A tyrosine on a surface loop of DinB, a putative damage-inducible protein from Bacillaceae, marks the site that an 80-residue minibinder is modelled against here. Beside it lie the end of a helix and a short connecting loop.

Target: MKQSAIGLVEYHCWATKKILSYLQVLPRNVLTLPINNVFPNIESVLVHMLAVDELWLERMKGNEQSEIEEKYGWPVKQFILAYDRFLEDLRNFVSHAGDVNAVVSYMNGKGEKGTNTILEIIYHIVNQGAYHRGNISVMLHQAGYDSIATDYIHFLKENE

Starting binder: QEKLLYSSEELKTIYDAFAKSQDPEAQERARLLKSIIDSGIDPSSPEAQKAILEAAKALLDYPEVFKEAAEFMSDERESR

Folding the sequences together gives this model.
């Protein structure tokens, strides 16, 4: 189970870095281009993704009172560096985790207590990452660009 | 939906990145971008934009030059 959690985290790291790299070589202001959708632009999706990921990592570390913190308006370079640091921290956390079935307690935004295992939280991080990359893929298409493949099978093929 | 276009500065940045590589395929991509630059074709034309995008996507296969190009393009966005 721990080896599978490590593999899922490696997938999340690969997929996140790949889409961030692609966005960096598109024309300037692509992140802030207004798009008619639930998220107003690609930047808002990315800011949300990192904030939720950081929240869950802090919860897994035992910080029950952690709250979501969205980092809007950052220079692109600083945001990319923050995401890279998060991904390294996540990788280090899972590789040093003792028991991935250990229960984590946290307080949600409504003041309600939640409990989940480390493994469940890792699955959530990875699945939410795929969900939001799907949103970004649609938004890229709306902006006139191809999406880029970040499917799990592509990860496996590239890391044979 | 509004479509963003690569600028002449972004075209030059992508060209410069490929031109630094010793890889023959990277050099061929540099040659193609150079022909756009030297021809005086308006970089906003659909034909030029398609070629620039394909070259920009190919940067993902050249990690050593990708990082430098991405940082330069990001710095231009910051310097406003």
């Amino acid at each position: 189970m721990k080896q599978s959690a490590i593999g899922l985290v490696e997938y999340h790291c690969w997929a996140t870095k790949k889409i961030l790299s692609y966005l960096q070589v598109l024309p300037r202001n692509v992140l802030t281009l207004p798009i008619n959708n639930v998220f107003p632009n690609i930047e808002s999706v990315l800011v949300h993704m990192l904030a939720v990921d950081e929240l869950w990592l802090e919860r897994m570390k035992g910080n029950e009172q952690s709250e979501i913190e969205e980092k809007y308006g950052w220079p692109v370079k600083q945001f990319i560096l923050a995401y890279d640091r998060f991904l390294e921290d996540l990788r280090n956390f899972v590789s040093h985790a003792g028991d991935v079935n250990a229960v984590v307690s946290y307080m949600n935004g409504k003041g309600e207590k939640g409990t989940n295992t480390i493994l469940e939280i890792i699955y959530h991080i990875v699945n939410q990452g795929a969900y939001h990359r799907g949103n970004i893929s649609v938004m890229l298409h709306q902006a006139g660009y191809d999406s880029i493949a970040t499917d799990y099978i592509h990860f496996l093929k590239e890391n044979e | 939906q509004e479509k963003l276009l690569y600028s002449s500065e972004e075209l030059k940045t992508i060209y410069d990145a490929f031109a630094k590589s010793q890889d023959p395929e990277a050099q061929e991509r540099a040659r193609l971008l150079k022909s756009i630059i030297d021809s005086g074709i308006d970089p906003s034309s659909p034909e030029a934009q398609k070629a620039i995008l394909e070259a920009a996507k190919a940067l993902l296969d050249y990690p050593e030059v990708f990082k430098e190009a991405a940082e330069f393009m990001s710095d231009e966005r910051e310097s406003r």

All structures and binding effects here come from computation, with nothing measured. Each mutant is made from, and compared with, the template: the best design so far.

Problem: What does Phe66Asn do in the binder's fourth helix?

Solution: It is predicted to be severely damaging, leaving no reliable binding mode. Phe66 rests against the target's Ser21 and Val25, and a small, polar asparagine probably cannot cover that surface.

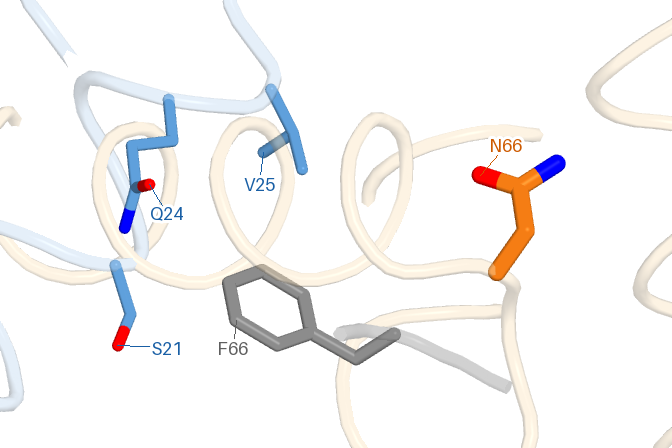
Phe66Asn laid onto the template's pose near target Ser21, Gln24 and Val25, with the old side chain gray, the new one orange and target residues blue. Here and below, any dashes link polar atoms that lie close in one sampled model; the text counts only contacts that most of the models share.

Problem: How does Tyr6Ile/Leu60Arg/Ser74Phe fare?

Solution: Predicted affinity falls steeply, and the mutant cannot be placed with confidence. In the template, Tyr6 hydrogen-bonds to the backbone of target Val25, Leu60 lies against Ser21 and Tyr22, and residue 74 is peripheral. Losing the hydroxyl or burying a charge could hurt, but the edits cannot be separated.

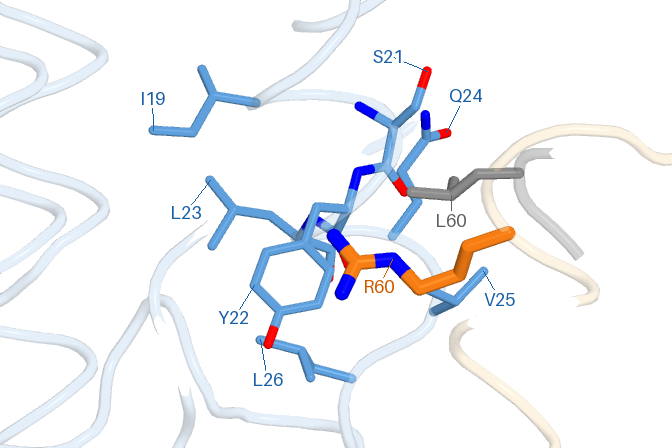
Leu60Arg laid onto the template's pose, near target Ser21, Tyr22 and Val25.

Problem: What happens with Leu53Asn, in the third helix?

Solution: This is computed to be highly favorable and becomes the template. Leucine simply leans on target Tyr145. Asparagine keeps that contact and adds hydrogen bonds to Tyr22 and the Asp146 backbone, suggesting that this spot rewards polar partners. Nearby, binder Lys57 trades its salt bridge with Asp146 for a hydrogen bond to the Ser147 backbone.

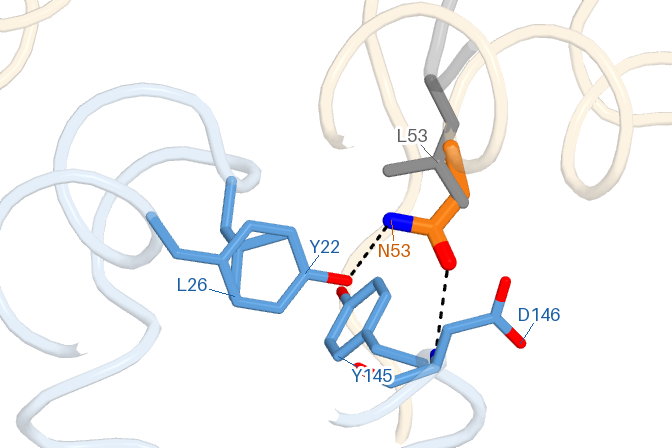
Leu53Asn with target Tyr22, Leu26, Tyr145 and Asp146.

Problem: And Lys57Phe, a turn along that helix?

Solution: Predicted affinity falls. Phenylalanine still meets the target's Tyr22, Asp146 and Ile148, but loses the hydrogen bond to Ser147. Lysine probably suits this acidic loop because it offers both a hydrocarbon stem and a charged tip.

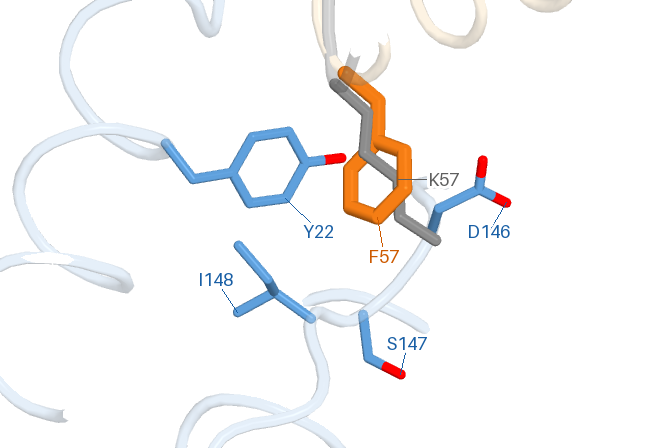
Lys57Phe with target Tyr22, Asp146, Ser147 and Ile148.

Problem: What comes of Glu76Trp, in the fourth helix?

Solution: The edit is computed to be unfavorable. Glutamate forms a salt bridge with target Arg28, whereas tryptophan only lies against it, apparently a poor exchange for charge pairing.

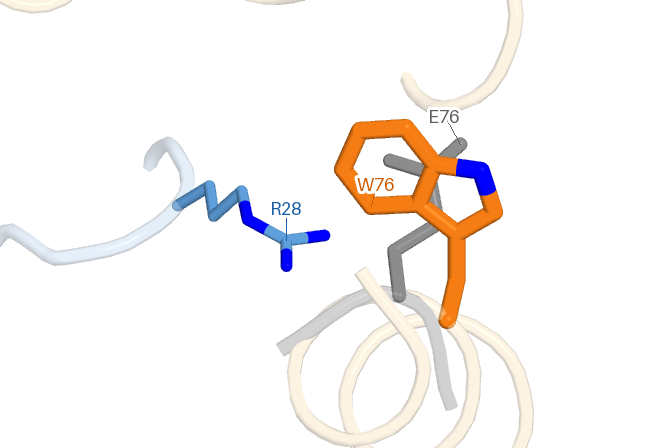
Glu76Trp with target Arg28.

Problem: How does Glu10Met/Asn53Tyr/Arg77Gln compare?

Solution: The combination is predicted to be damaging. Tyr53 keeps the hydrogen bonds that asparagine makes. Met10, however, loses one to the backbone of target Arg28, and Gln77 loses those to the Leu23 and Leu26 backbones. These losses may matter, though no edit is isolated.

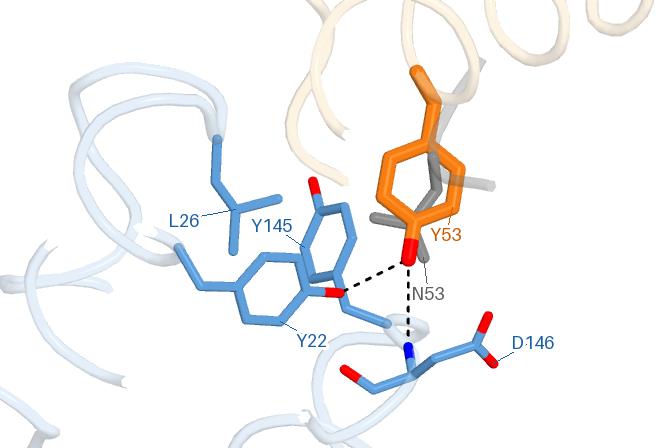
Asn53Tyr with target Tyr22, Leu26, Tyr145 and Asp146.

Problem: What about Tyr6Phe/Lys57Gln/Phe66Gln?

Solution: Predicted affinity drops sharply, and no dependable complex emerges. The mutant removes the hydroxyl near target Val25, the positive charge beside Asp146 and the ring over Ser21 and Val25. The last echoes Phe66Asn, but any of them could contribute.

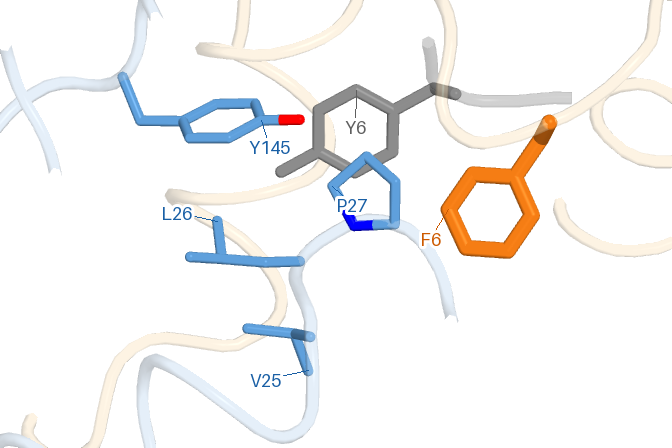
Tyr6Phe laid onto the template's pose, with target Val25, Leu26, Pro27 and Tyr145.

Problem: What does Gln1Trp do at the binder's N-terminus?

Solution: It is computed to be unfavorable. Glutamine hydrogen-bonds to the backbone of target Pro34 and touches Ile35. Tryptophan lies against Leu33 and Gln142 instead, which seemingly fails to repay the lost bond.

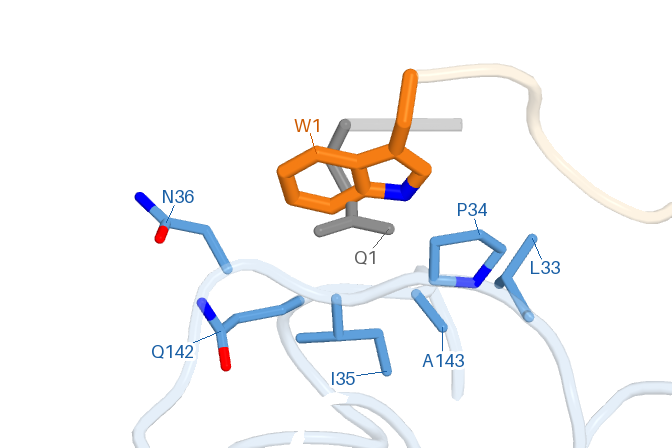
Gln1Trp with target Leu33, Pro34, Ile35 and Gln142.

Problem: What is the effect of Phe66Tyr?

Solution: Predicted affinity rises, and this mutant becomes the template. The ring stays against the target's Ser21 and Val25, while the new hydroxyl hydrogen-bonds to the Ser21 backbone. Given the asparagine result, polarity seems to help here when the ring is kept. Binder Leu4 also gains a backbone hydrogen bond with Ala143.

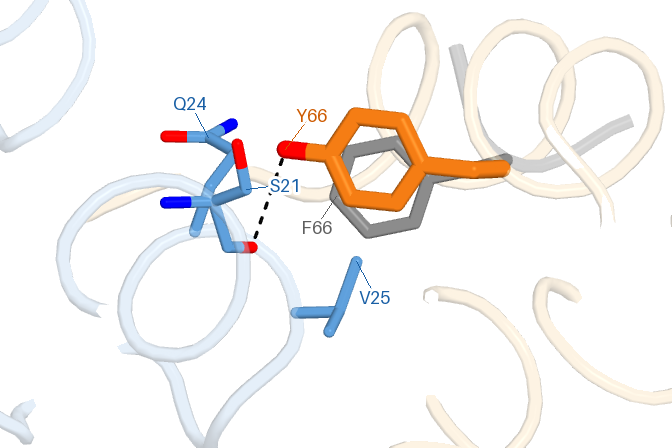
Phe66Tyr with target Ser21, Gln24 and Val25.

Problem: Further along the fourth helix, how does Met73His do?

Solution: It is predicted to be strongly damaging. Histidine hydrogen-bonds to the backbone of target Gln24 and touches Arg28, but gives up methionine's contact with Val25. The new bond apparently cannot replace that nonpolar fit, and binder Glu76 loses a backbone bond to Arg28 too.

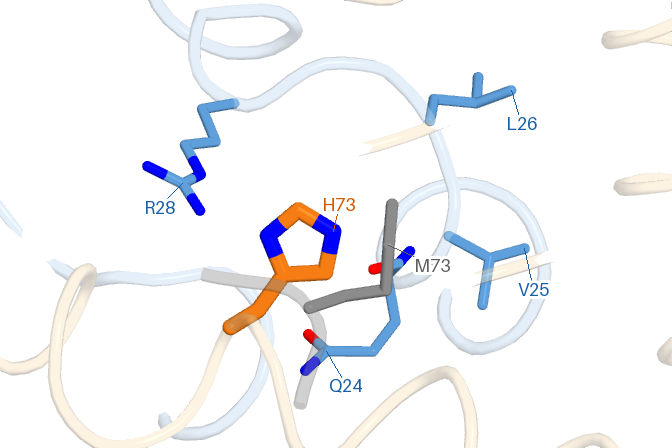
Met73His with target Gln24, Val25, Leu26 and Arg28.

Problem: What follows from Ser74Gln, next door?

Solution: Predicted affinity falls. Serine only grazes target Arg28, and glutamine is hardly more engaged, so its own contacts do not explain the result. Backbone hydrogen bonds from binder Glu71 and Glu76 disappear, hinting at a shifted helix.

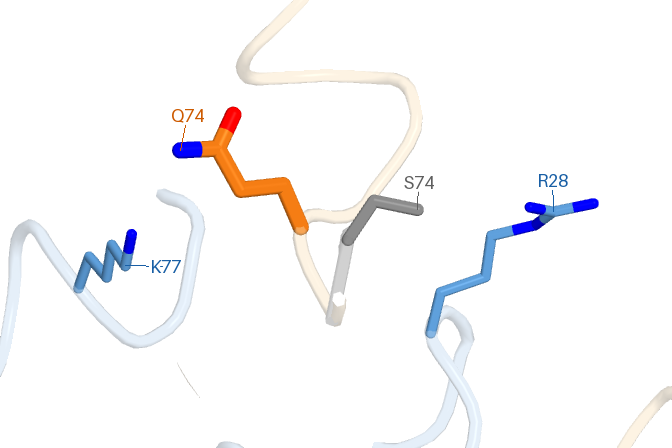
Ser74Gln with target Arg28 and Lys77.

Problem: How does Met73Phe compare?

Solution: This is computed to be unfavorable, though less so than histidine. Phenylalanine keeps the contact with target Val25, yet binder Gln1 and Leu4 lose distant hydrogen bonds. Perhaps a rigid ring seats the binder less well than flexible methionine.

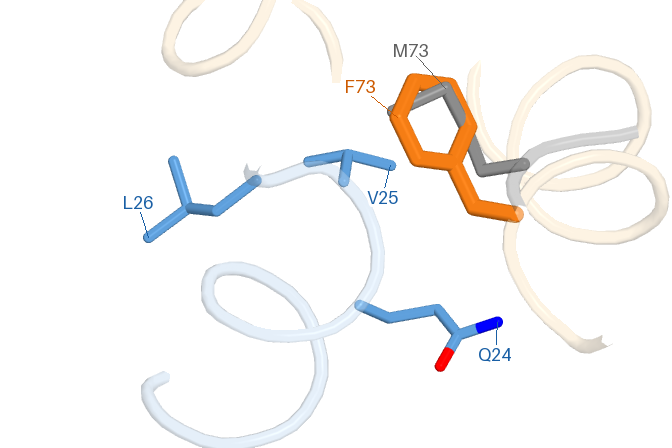
Met73Phe with target Gln24, Val25 and Leu26.

Problem: What does Glu2Phe/Ala56Gln/Ala70Asp do?

Solution: Predicted affinity plunges, and the binder's placement becomes uncertain. In the template, Glu2 touches target Leu33, Ala56 skims Val25, and the Ala70 backbone hydrogen-bonds to Gln24. Larger polar groups may crowd the target helix, but no single edit can be blamed.

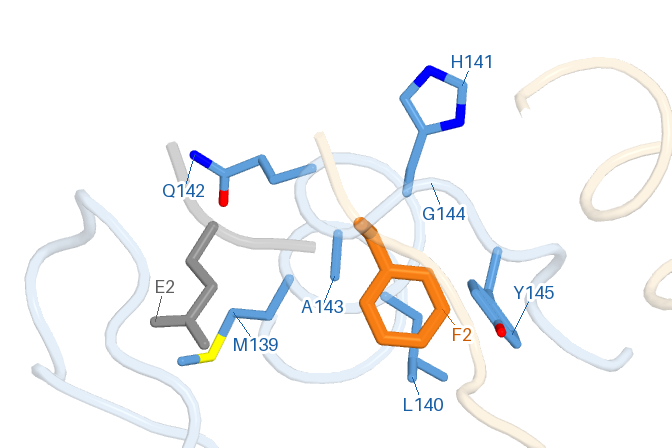
Glu2Phe laid onto the template's pose, near target Gln142, Ala143 and Tyr145.

Problem: And Lys3Ala/Ala69Val/Ser74Asp?

Solution: The trio is predicted to be advantageous and becomes the template. Val69 reaches target Val25, which alanine does not steadily touch, and Asp74 meets the target's Lys77. Position 3 stays marginal. Elsewhere, binder Glu10 gains a salt bridge with Arg28, and Asn53 loses its hydrogen bond to Tyr22 while gaining one to the Gly144 backbone. This mutant alone cannot apportion the credit.

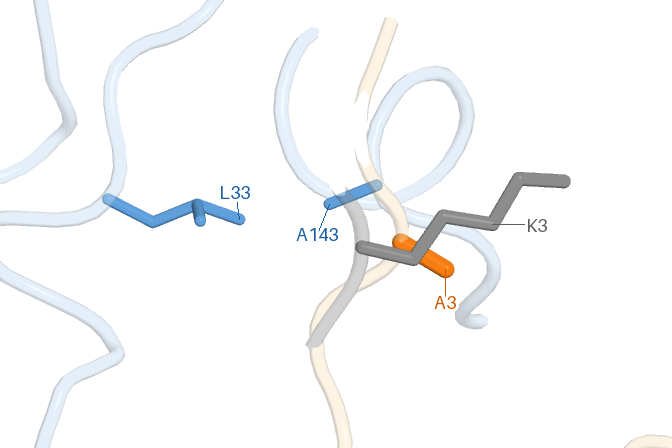
Lys3Ala with target Leu33 and Ala143.

Problem: What happens when Asp74Ser restores the serine?

Solution: The edit is predicted to be tolerated, with essentially no change, so the template keeps Asp74. Serine merely brushes the target's Lys77, suggesting that aspartate's contact adds little. The previous gain probably comes from Val69, Ala3 or both.

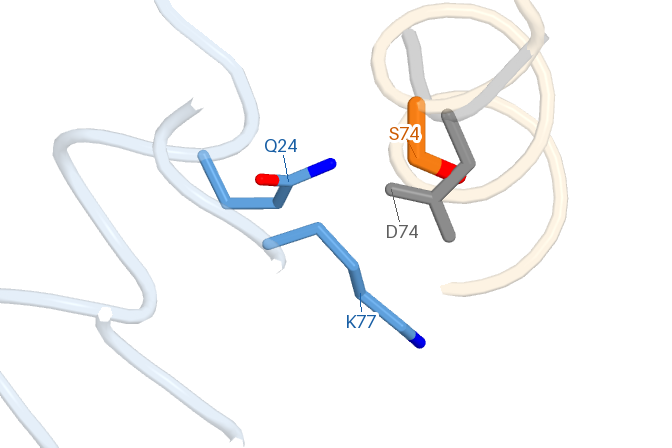
Asp74Ser with target Gln24 and Lys77.

Problem: What does Ala56Val do in the third helix?

Solution: Predicted affinity falls. Alanine sits just within reach of the target's Tyr22, Val25, Leu26 and Tyr145. Valine presses on Tyr22, while binder Gln1 loses its hydrogen bonds to Pro34 and Asn36. The extra bulk may nudge the binder out of position.

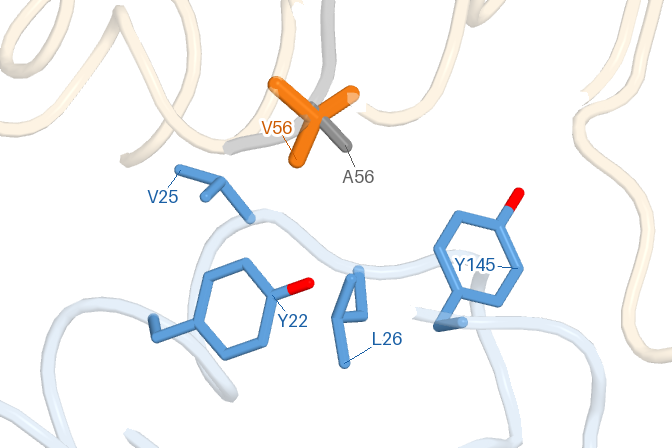
Ala56Val with target Tyr22, Val25, Leu26 and Tyr145.

The best design overall carries Lys3Ala/Leu53Asn/Phe66Tyr/Ala69Val/Ser74Asp. It has a confidently modelled interface and is predicted to bind far better than the start.

Final binder: QEALLYSSEELKTIYDAFAKSQDPEAQERARLLKSIIDSGIDPSSPEAQKAINEAAKALLDYPEVYKEVAEFMDDERESR

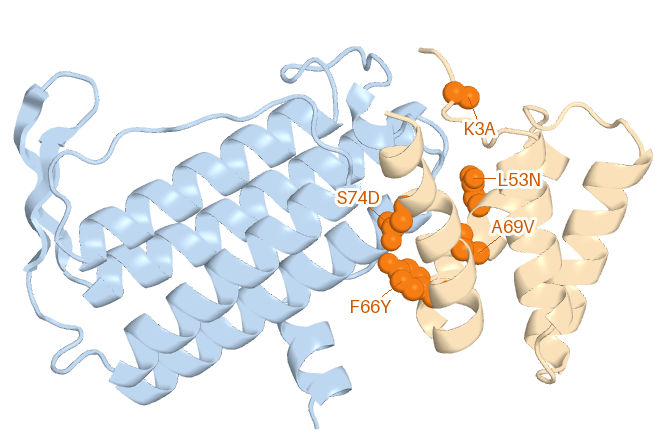
The final complex, with the target pale blue, the binder pale orange and side chains that differ from the start as orange spheres.

For this target, the predictions favor nonpolar cover around Val25, edged with hydrogen bonds to the target's backbone. On the binder, that means an aromatic ring at 66, preferably tyrosine, and flexible methionine at 73, with Leu59 and Val69 alongside. Leu4 and Tyr6 cover the target's Pro27 and Tyr145, and Leu60 covers Ser21 and Tyr22, although none of these is edited alone.

Around that core, the predictions favor asparagine at 53 beside the target's Tyr145, lysine at 57, glutamine at 1 and glutamate at 76 to pair with Arg28. Position 56 is best kept small, and 74 accepts serine or aspartate. They argue against a small polar residue at 66, rings at 73, glutamine at 74, and trading the polar side chains at 1, 57 or 76 for aromatic bulk.